# Designing a minibinder against a DUF3828 protein

The target is a DUF3828 domain-containing protein, shown here as a sequence that may cover only one domain. The binding site comprises an exposed β-strand edge, the adjoining sheet face and nearby loops.

Target sequence: MTNRLFMALLWPLVSLAAANDVPAPVTAAVQFNQWYIEQVARGKAPLTDYAGLSRYVTAGTLQKLKAQAALDPNDYDVPDVDMFIKAQGVGDDWQQITAVASDADAACNNVYIAFGKKQDHIVIDCMVEEGNVWKVHSVASVAFSRNLPHP

Starting binder, 65 residues: SYEWLEGLSNDELVEALKELAEELARENGLDPDGVKVDVDPDFRIPPEALIRMLERAREAIEAAQ

The predicted pose of the binder on its target:
């Protein structure tokens, strides 16, 4: 069956055409991820830098992050990856950050952020407006193994 | 159409995304056990974002061939 989804391949690339025309939620998502990776590269722990995070992350999400950090790990499951980059560590070239697509839906402006030269680690930032500032509400990722199954 | 996704809870949407991604991996000769899905508990996955995630994944698989 050759059911090709031609329409889905064409629509998101327009939003990346010009830097001076970059939509505000895309700019905000790129700026956040640039700041975040730079902090990690400097040996900082931005996941617990609540003052720094408050510039980029919604107040509600920041409150949930603080509440999760206060939970007793003996009584609650602790996430095994960093919520913002969806990885246990940062690759050598992840300071190279690219917004590869964006689209809006009823809940948020979704910005697809690729880390690294190969753009093979992508997260989706749900951006919402809080007091005229676009901020990260939540993050998702999907990744595939490039290794083929053994015969 | 993915209209059936709009009535699902976040946990159900994450499971649906994983199942669809595993099927995509199988269709393209990739290991379905290598699919990794990580979604914040309060990330509301609209159907368009789920479709976009799957199509982005398909593009990456095709580029690797």
């Amino acid at each position: 069956m050759t059911n090709r989804l031609f329409m889905a391949l064409l629509w998101p690339l327009v939003s990346l055409a010009a830097a001076n025309d970059v939509p505000a939620p895309v700019t905000a998502a790129v700026q956040f991820n640039q700041w975040y990776i730079e902090q990690v590269a400097r040996g900082k722990a931005p996941l617990t830098d609540y003052a720094g995070l408050s510039r980029y992350v919604t107040a509600g999400t920041l409150q949930k992050l603080k509440a999760q950090a206060a939970l007793d790990p003996n009584d609650y499951d602790v996430p095994d990856v960093d919520m913002f980059i969806k990885a246990q560590g940062v690759g050598d070239d992840w300071q190279q950050i690219t917004a590869v697509a964006s689209d809006a839906d009823a809940a948020c402006n979704n910005v697809y952020i690729a880390f690294g030269k190969k753009q093979d680690h992508i997260v989706i930032d749900c951006m919402v407006e809080e007091g005229n500032v676009w901020k990260v509400h939540s993050v998702a990722s999907v990744a595939f193994s490039r290794n083929l199954p053994h015969p | 159409s993915y209209e059936w996704l709009e009535g699902l809870s976040n946990d159900e949407l994450v499971e649906a995304l994983k199942e669809l991604a595993e099927e995509l991996a199988r269709e393209n000769g990739l290991d379905p056990d290598g699919v990794k899905v990580d979604v914040d508990p309060d990330f509301r996955i609209p159907p368009e974002a789920l479709i976009r995630m799957l199509e982005r994944a398909r593009e990456a698989i095709e580029a690797a061939q």

The binder's single strand and its flanking loops form backbone hydrogen bonds with target Val139, Ser141, Ala143 and Ser145, while its third helix lies across the sheet. Below, target residues are labelled as such, and all others belong to the binder. Every structure and binding effect described is computed rather than measured. Each candidate is made from, and compared with, the current lead, initially the starting binder.

## Candidate 1

Ala57→Phe + Ala64→Ser alters the third helix, where Ala57 touches target Phe144 and Ala64 has no steady partner. The pair is predicted to be beneficial and becomes the current lead. Phe57 spans target Val142, Ala143 and Phe144, and Ser64 hydrogen-bonds to target Arg146. Either the wider nonpolar coverage or the new bond could explain the gain.

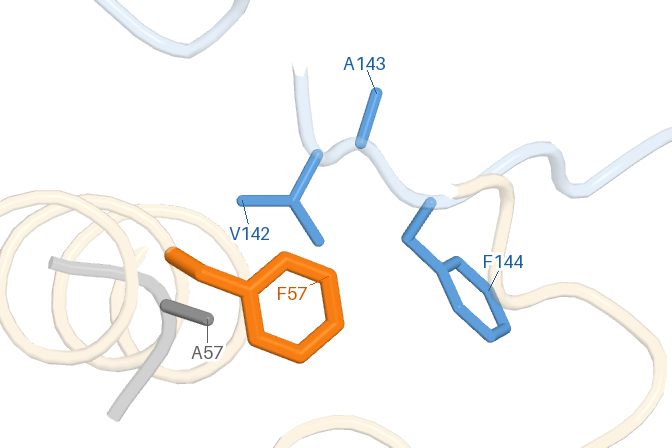
Ala57→Phe beside target Val142, Ala143 and Phe144, with the old side chain gray, the new one orange and target residues blue. Each close-up shows one of several predicted models, with close polar atoms joined by dashes; the discussion ignores those that don't recur across predictions.

## Candidate 2

Lys36→Glu + Asp38→Thr changes the strand. Lys36 rests against target Ser145 and Pro149, and Asp38 forms a salt bridge with target Lys86. The candidate underperforms in silico and is set aside. The backbone hydrogen bonds survive, but the salt bridge and the packing at position 36 disappear, and either loss may matter.

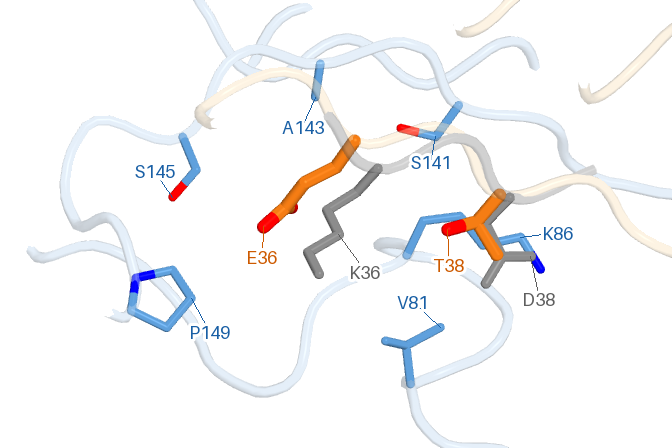
Lys36→Glu + Asp38→Thr near target Lys86, Ser141, Ala143 and Ser145.

## Candidate 3

Leu24→Lys + Val35→Leu replaces a second-helix leucine with no lasting target contact and a strand valine that touches target Phe144. The predicted effect is negative, so the lead stands. Leu35 keeps that contact and Lys24 finds none, while Lys36 leaves target Ser145. Leucine may suit the strand less well than β-branched valine.

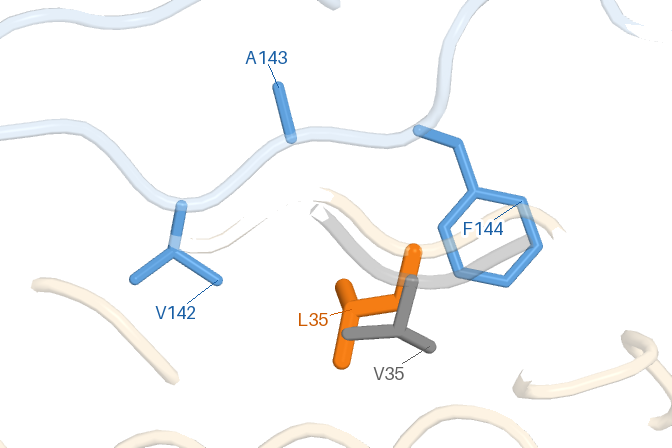
Val35→Leu beside target Val142, Ala143 and Phe144.

## Candidate 4

Val35→Leu + Glu55→Ile again changes the valine next to target Phe144, now with a third-helix residue outside the interface. The modelled interface deteriorates, and neither substitution is kept. The binder shifts: Leu35 still meets target Phe144, but Ile61 no longer does, and Phe57 loses target Ala143. Leu35 is the common suspect in this candidate and the previous one, although neither isolates it.

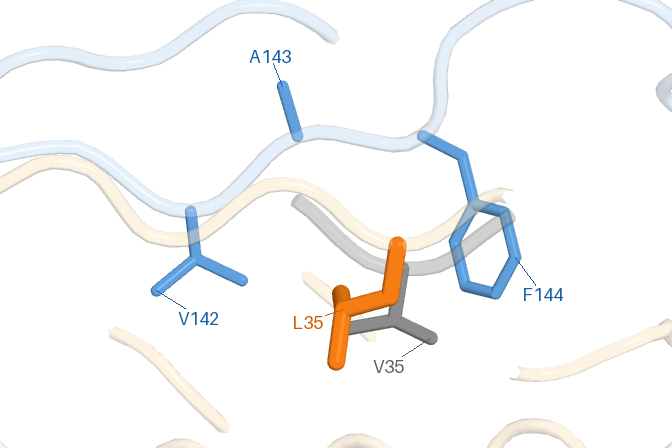
Val35→Leu with target Val142, Ala143 and Phe144.

## Candidate 5

Leu30→Phe + Asp31→Trp enlarges two side chains in the loop before the strand. Leu30 lies against target Phe144, and Asp31 grazes target Phe144 and Leu148. The pair is predicted to impair binding and is dropped. Phe30 adds target Leu148, but Trp31 only brushes target Asn147, and Lys36, Phe57 and Ala60 lose contacts. The added bulk may disturb packing elsewhere.

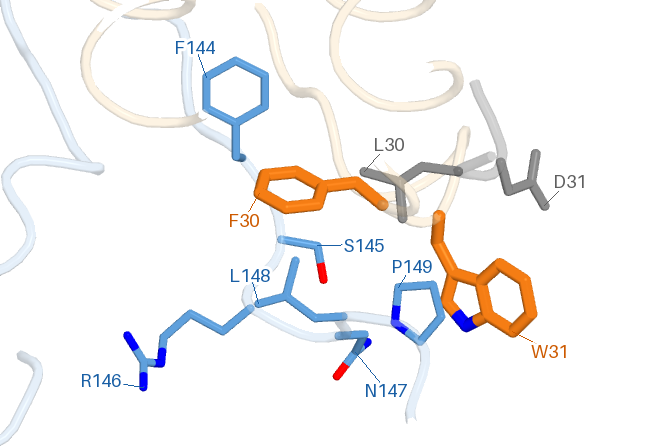
Leu30→Phe + Asp31→Trp near target Phe144, Asn147 and Leu148.

## Candidate 6

In Glu23→Phe + Asp31→Leu, the second-helix glutamate has no steady target partner, and the aspartate only skims target Phe144 and Leu148. The predicted effect is strongly negative, leaving the lead unchanged. The binder cannot be placed reliably, so contacts offer no explanation. Exchanging acidic side chains for hydrophobic ones may unsettle its fold.

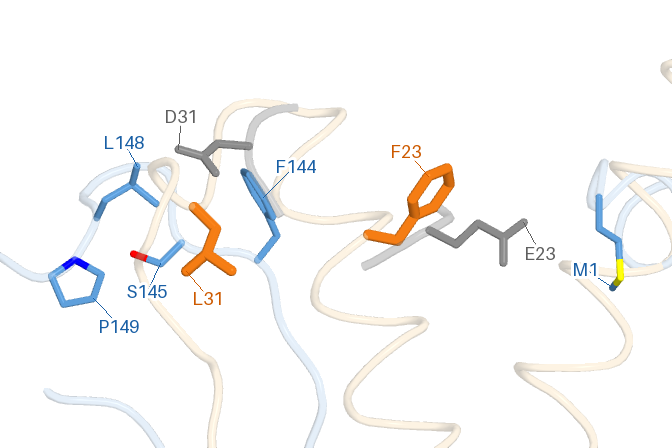
Glu23→Phe + Asp31→Leu overlaid on the earlier design's pose, with target Phe144, Ser145 and Leu148.

## Candidate 7

Glu23→Lys + Arg52→Val reverses a charge outside the interface and shortens a third-helix arginine that pairs with target Asp103 and touches target Tyr112. The combination is predicted to be deleterious and is discarded. Val52 still reaches the tyrosine, but the salt bridge is gone and Phe57 loses target Val142 and Ala143. These losses plausibly contribute.

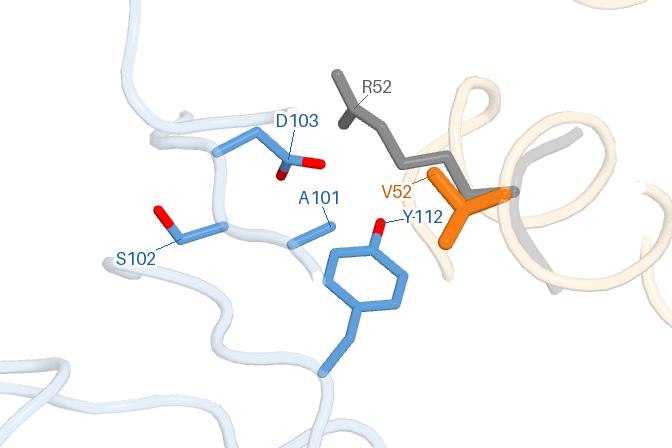
Arg52→Val beside target Asp103 and Tyr112.

## Candidate 8

Asp38→Thr + Arg52→Lys replaces the salt-bridge partners of target Lys86 and Asp103, respectively. The candidate outperforms the lead in silico by a wide margin and takes its place. Thr38 keeps the backbone bond to target Ser141 and still touches target Lys86. Lys52 only brushes target Asp103 and Tyr112, while Met53 gains contact with that tyrosine.

The contacts do not readily explain so large a gain. Threonine's preference for strands may help, in which case Glu36 is the likelier liability in candidate 2, but neither substitution here can take sole credit.

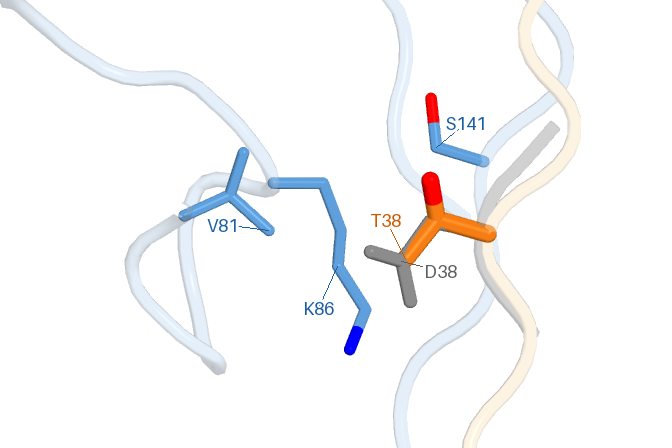
Asp38→Thr beside target Val81, Lys86 and Ser141.

## Candidate 9

Lys36→Leu + Phe43→Met changes a strand residue whose backbone bonds to target Ala143 and a loop residue nestled against target Ile124, Cys126, Ser138, Val139 and Ala140. The modelled interface deteriorates sharply, and the lead is retained. Leu36 gains target Ser145 and Leu148, but Met43 misses target Ile124 and Cys126. Incomplete filling of this nonpolar patch may be the cost.

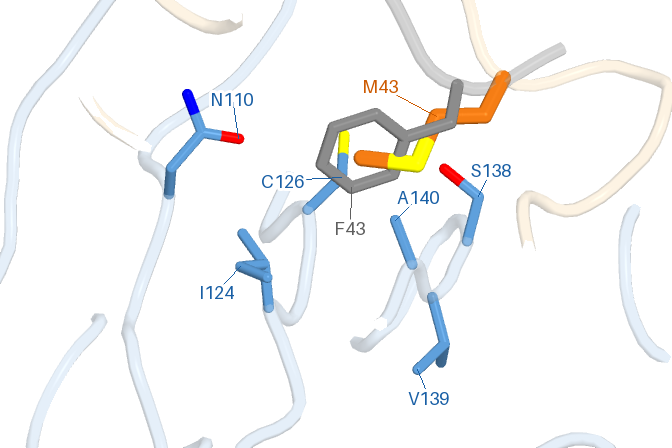
Phe43→Met near target Ile124, Cys126 and Ser138 to Ala140.

## Candidate 10

Asp31→Val + Lys36→Met replaces the loop aspartate, in slight contact with target Phe144, and the lysine paired through its backbone with target Ala143. The pair is predicted to be strongly deleterious and is not adopted. No dependable binding pose emerges. As in candidate 6, position 31 turns hydrophobic, suggesting that aspartate may support the loop's shape.

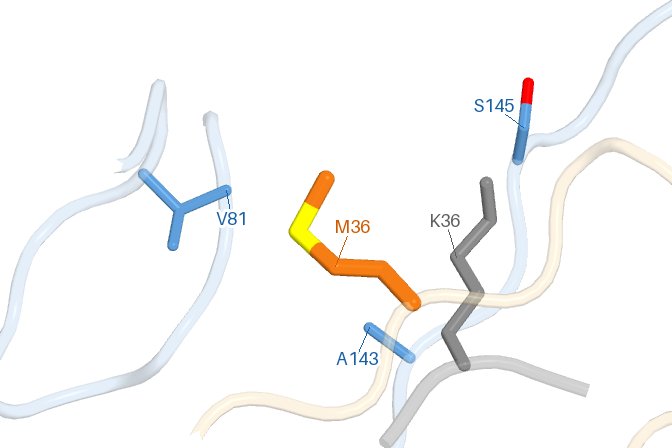
Lys36→Met with target Val81, Ala143 and Ser145.

## Candidate 11

Gly34→Ser + Met53→Leu alters a loop glycine, backbone-bonded to target Ser145, and a third-helix methionine lying on target Tyr112 and Ile124. The candidate underperforms markedly in silico, so the lead stays. Ser34 preserves the bond, while Leu53 contacts target Ile122 and Val142 instead. Branched leucine may fit the sheet less well, or the loop may need glycine's flexibility.

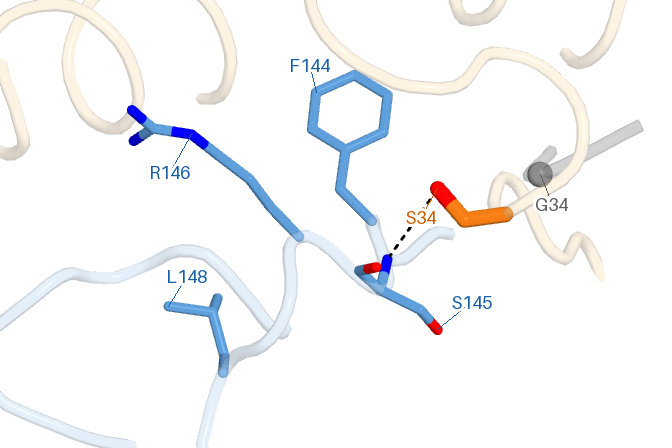
Gly34→Ser near target Phe144, Ser145, Arg146 and Leu148.

## Candidate 12

Pro46→Asp + Lys52→Arg replaces a loop proline resting on target Asp105 and restores arginine where lysine lightly touches target Asp103 and Tyr112. The predicted effect is negative, and both are dropped. Arg52 recovers its salt bridge, but Asp46 sits close to target Asp105. Repulsion between these acids may outweigh the bridge, or lysine may simply suit position 52 better.

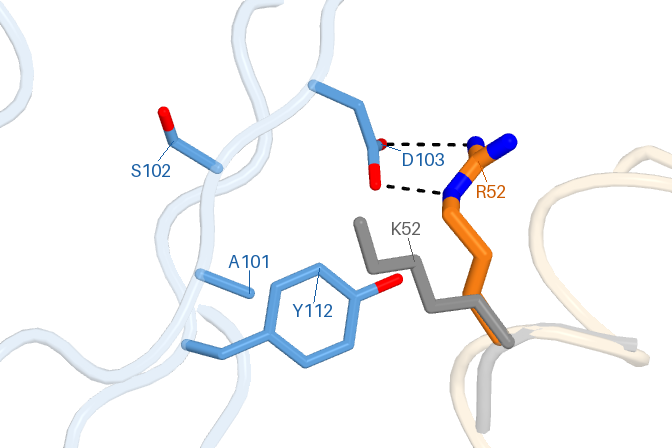
Lys52→Arg beside target Asp103 and Tyr112.

## Candidate 13

Lys36→Glu + Ile61→Phe reverses the charge opposite target Ala143 and enlarges a third-helix residue that contacts target Phe144. The pair is predicted to impair binding severely and is set aside. Glu36 keeps the backbone bond, but Phe61 meets target Arg146 instead, and Phe57 loses target Ala143. Disrupted packing around target Phe144 is one plausible cause; Glu36, shared with candidate 2, is another.

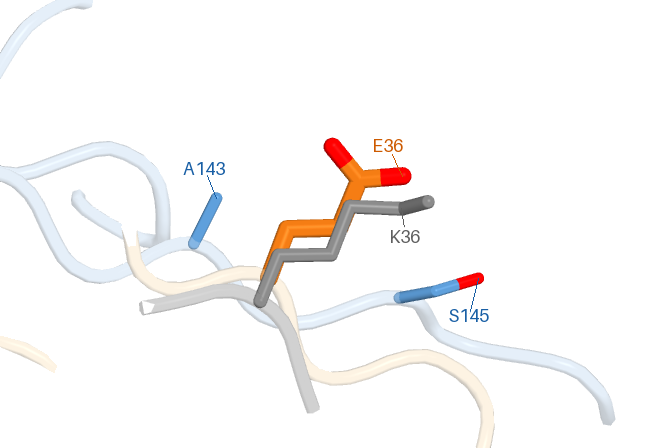
Lys36→Glu beside target Ala143 and Ser145.

## Candidate 14

Ala49→Leu + Arg56→Phe changes the third helix. Ala49 grazes target Tyr112, while Arg56 lies against that ring and hydrogen-bonds to the backbone of target Val100. The modelled interface improves, making this the current lead. Leu49 reaches target Asn110, and Phe56 covers target Val100, Ala101, Tyr112 and Ile122. Met53 trades target Tyr112 for target Ala140, Ser141 and Val142. Broader nonpolar burial probably more than repays the lost hydrogen bond.

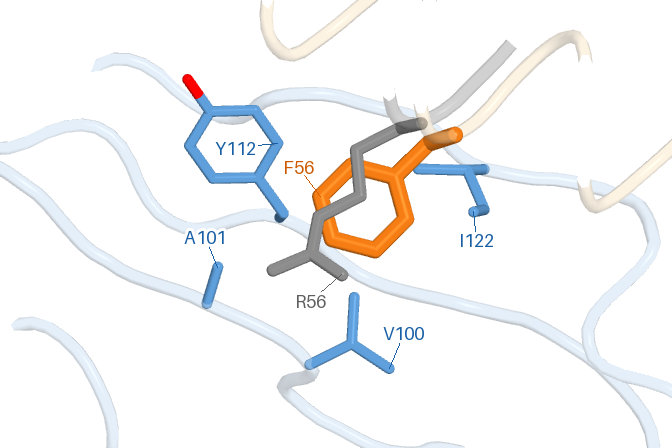
Arg56→Phe among target Val100, Ala101, Tyr112 and Ile122.

## Candidate 15

Leu30→Ser + Asp31→Phe swaps the polarity of neighboring loop positions, where Leu30 leans on target Phe144 and Asp31 scarcely reaches it. The predicted effect is strongly negative, and the lead holds. The model gives no trustworthy placement. A hydrophobic residue at position 31 is again suspect, though losing the leucine could also matter.

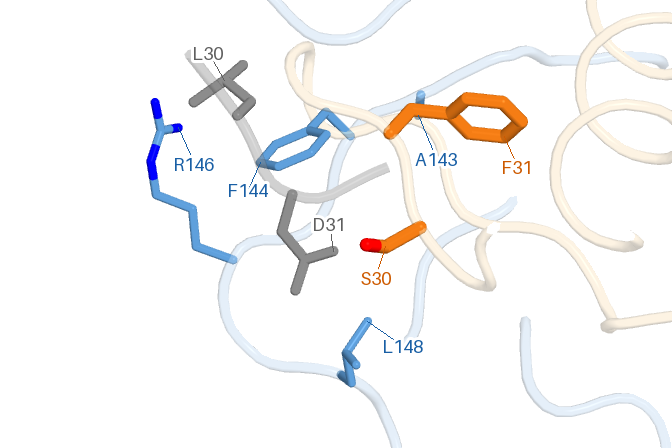
Leu30→Ser + Asp31→Phe overlaid on the earlier design's pose, with target Phe144, Arg146 and Leu148.

## Candidate 16

Ala21→Gln + Met53→Ile replaces a second-helix alanine that just touches target Val142 and the methionine spanning target Ile124, Ala140, Ser141 and Val142. The candidate greatly underperforms in silico and is discarded. Without a reliable pose, the cause is uncertain. Glutamine may crowd its surroundings, or isoleucine, like leucine before it, may lack methionine's flexible reach.

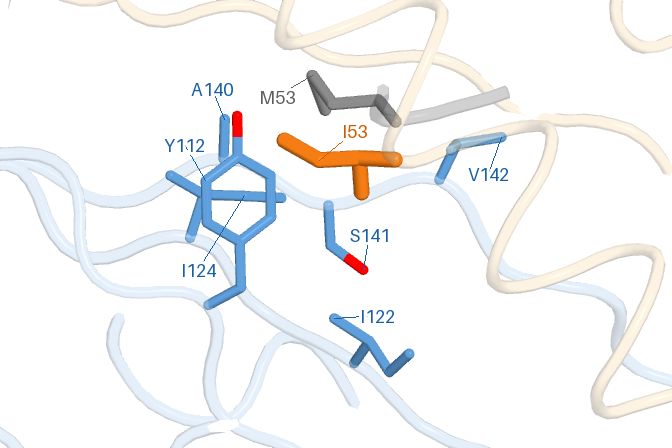
Met53→Ile overlaid on the earlier design's pose, with target Ile124 and Ala140 to Val142.

## Candidate 17

Lys36→Val + Phe43→Met changes the strand residue bonded to target Ala143 and the ring covering target Ile124, Cys126 and Ser138 to Ala140. The pair is predicted to be roughly neutral, so the lead is unchanged. Val36 keeps the backbone bond, Met43 retains all the ring's partners, and Leu49 gains target Tyr112 and Ile124. Comparison with candidate 9 suggests that methionine is tolerated when it fills the patch, although both the parent design and residue 36 differ.

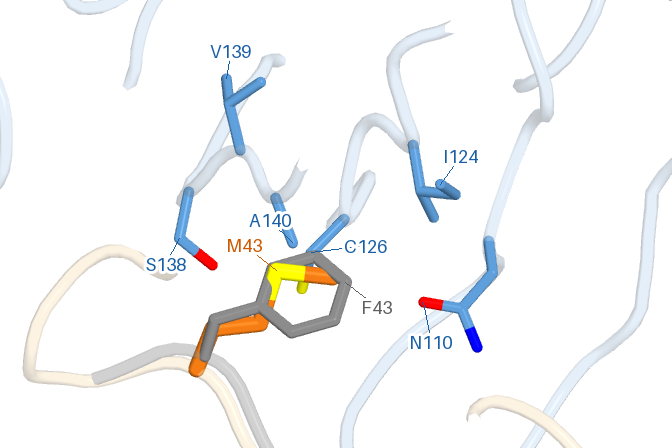
Phe43→Met with target Ile124, Cys126 and Ser138 to Ala140.

## The final design

Candidate 14 is the best overall, carrying Asp38→Thr + Ala49→Leu + Arg52→Lys + Arg56→Phe + Ala57→Phe + Ala64→Ser. It far outperforms the starting binder in silico, and its interface is predicted with confidence.

Final sequence: SYEWLEGLSNDELVEALKELAEELARENGLDPDGVKVTVDPDFRIPPELLIKMLEFFREAIEASQ

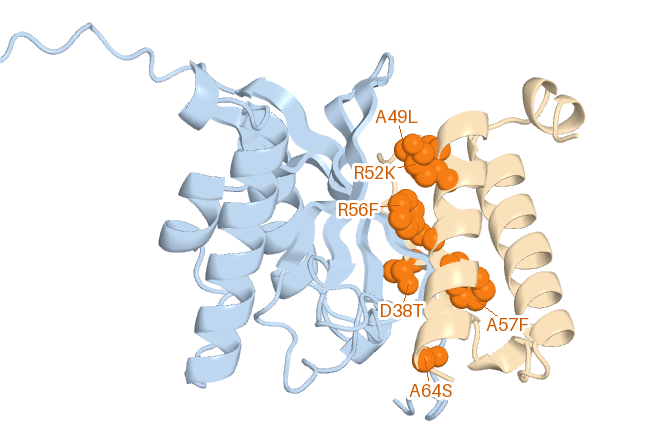
The final complex, with the target pale blue, the binder pale orange and side chains that differ from the start as orange spheres.

## What this target wants from a binder

The predictions favor a strand paired with the target's sheet edge, with backbone bonds from Gly34, Lys36, Thr38 and Asp40. Beside it, they favor broad nonpolar coverage: Phe43 over target Ile124 and Cys126, flexible Met53 across the sheet, Leu49 near target Asn110, and aromatic rings at positions 56 and 57. Leu30, Phe57 and Ile61 gather around target Phe144.

Polar contacts complete the final model. Asp40, Asp42 and Lys52 form salt bridges with target Lys86, Lys64 and Asp103, respectively, and Ser64 bonds to target Arg146. A salt bridge alone, however, does not guarantee a better prediction.

The predictions disfavor designs with a hydrophobic residue at binder position 31, leucine at 35, glutamate at 36, a branched side chain at 53 or an acid facing target Asp105. Because every substitution is tested with a partner, these cautions are inferences, firmest where the pattern recurs.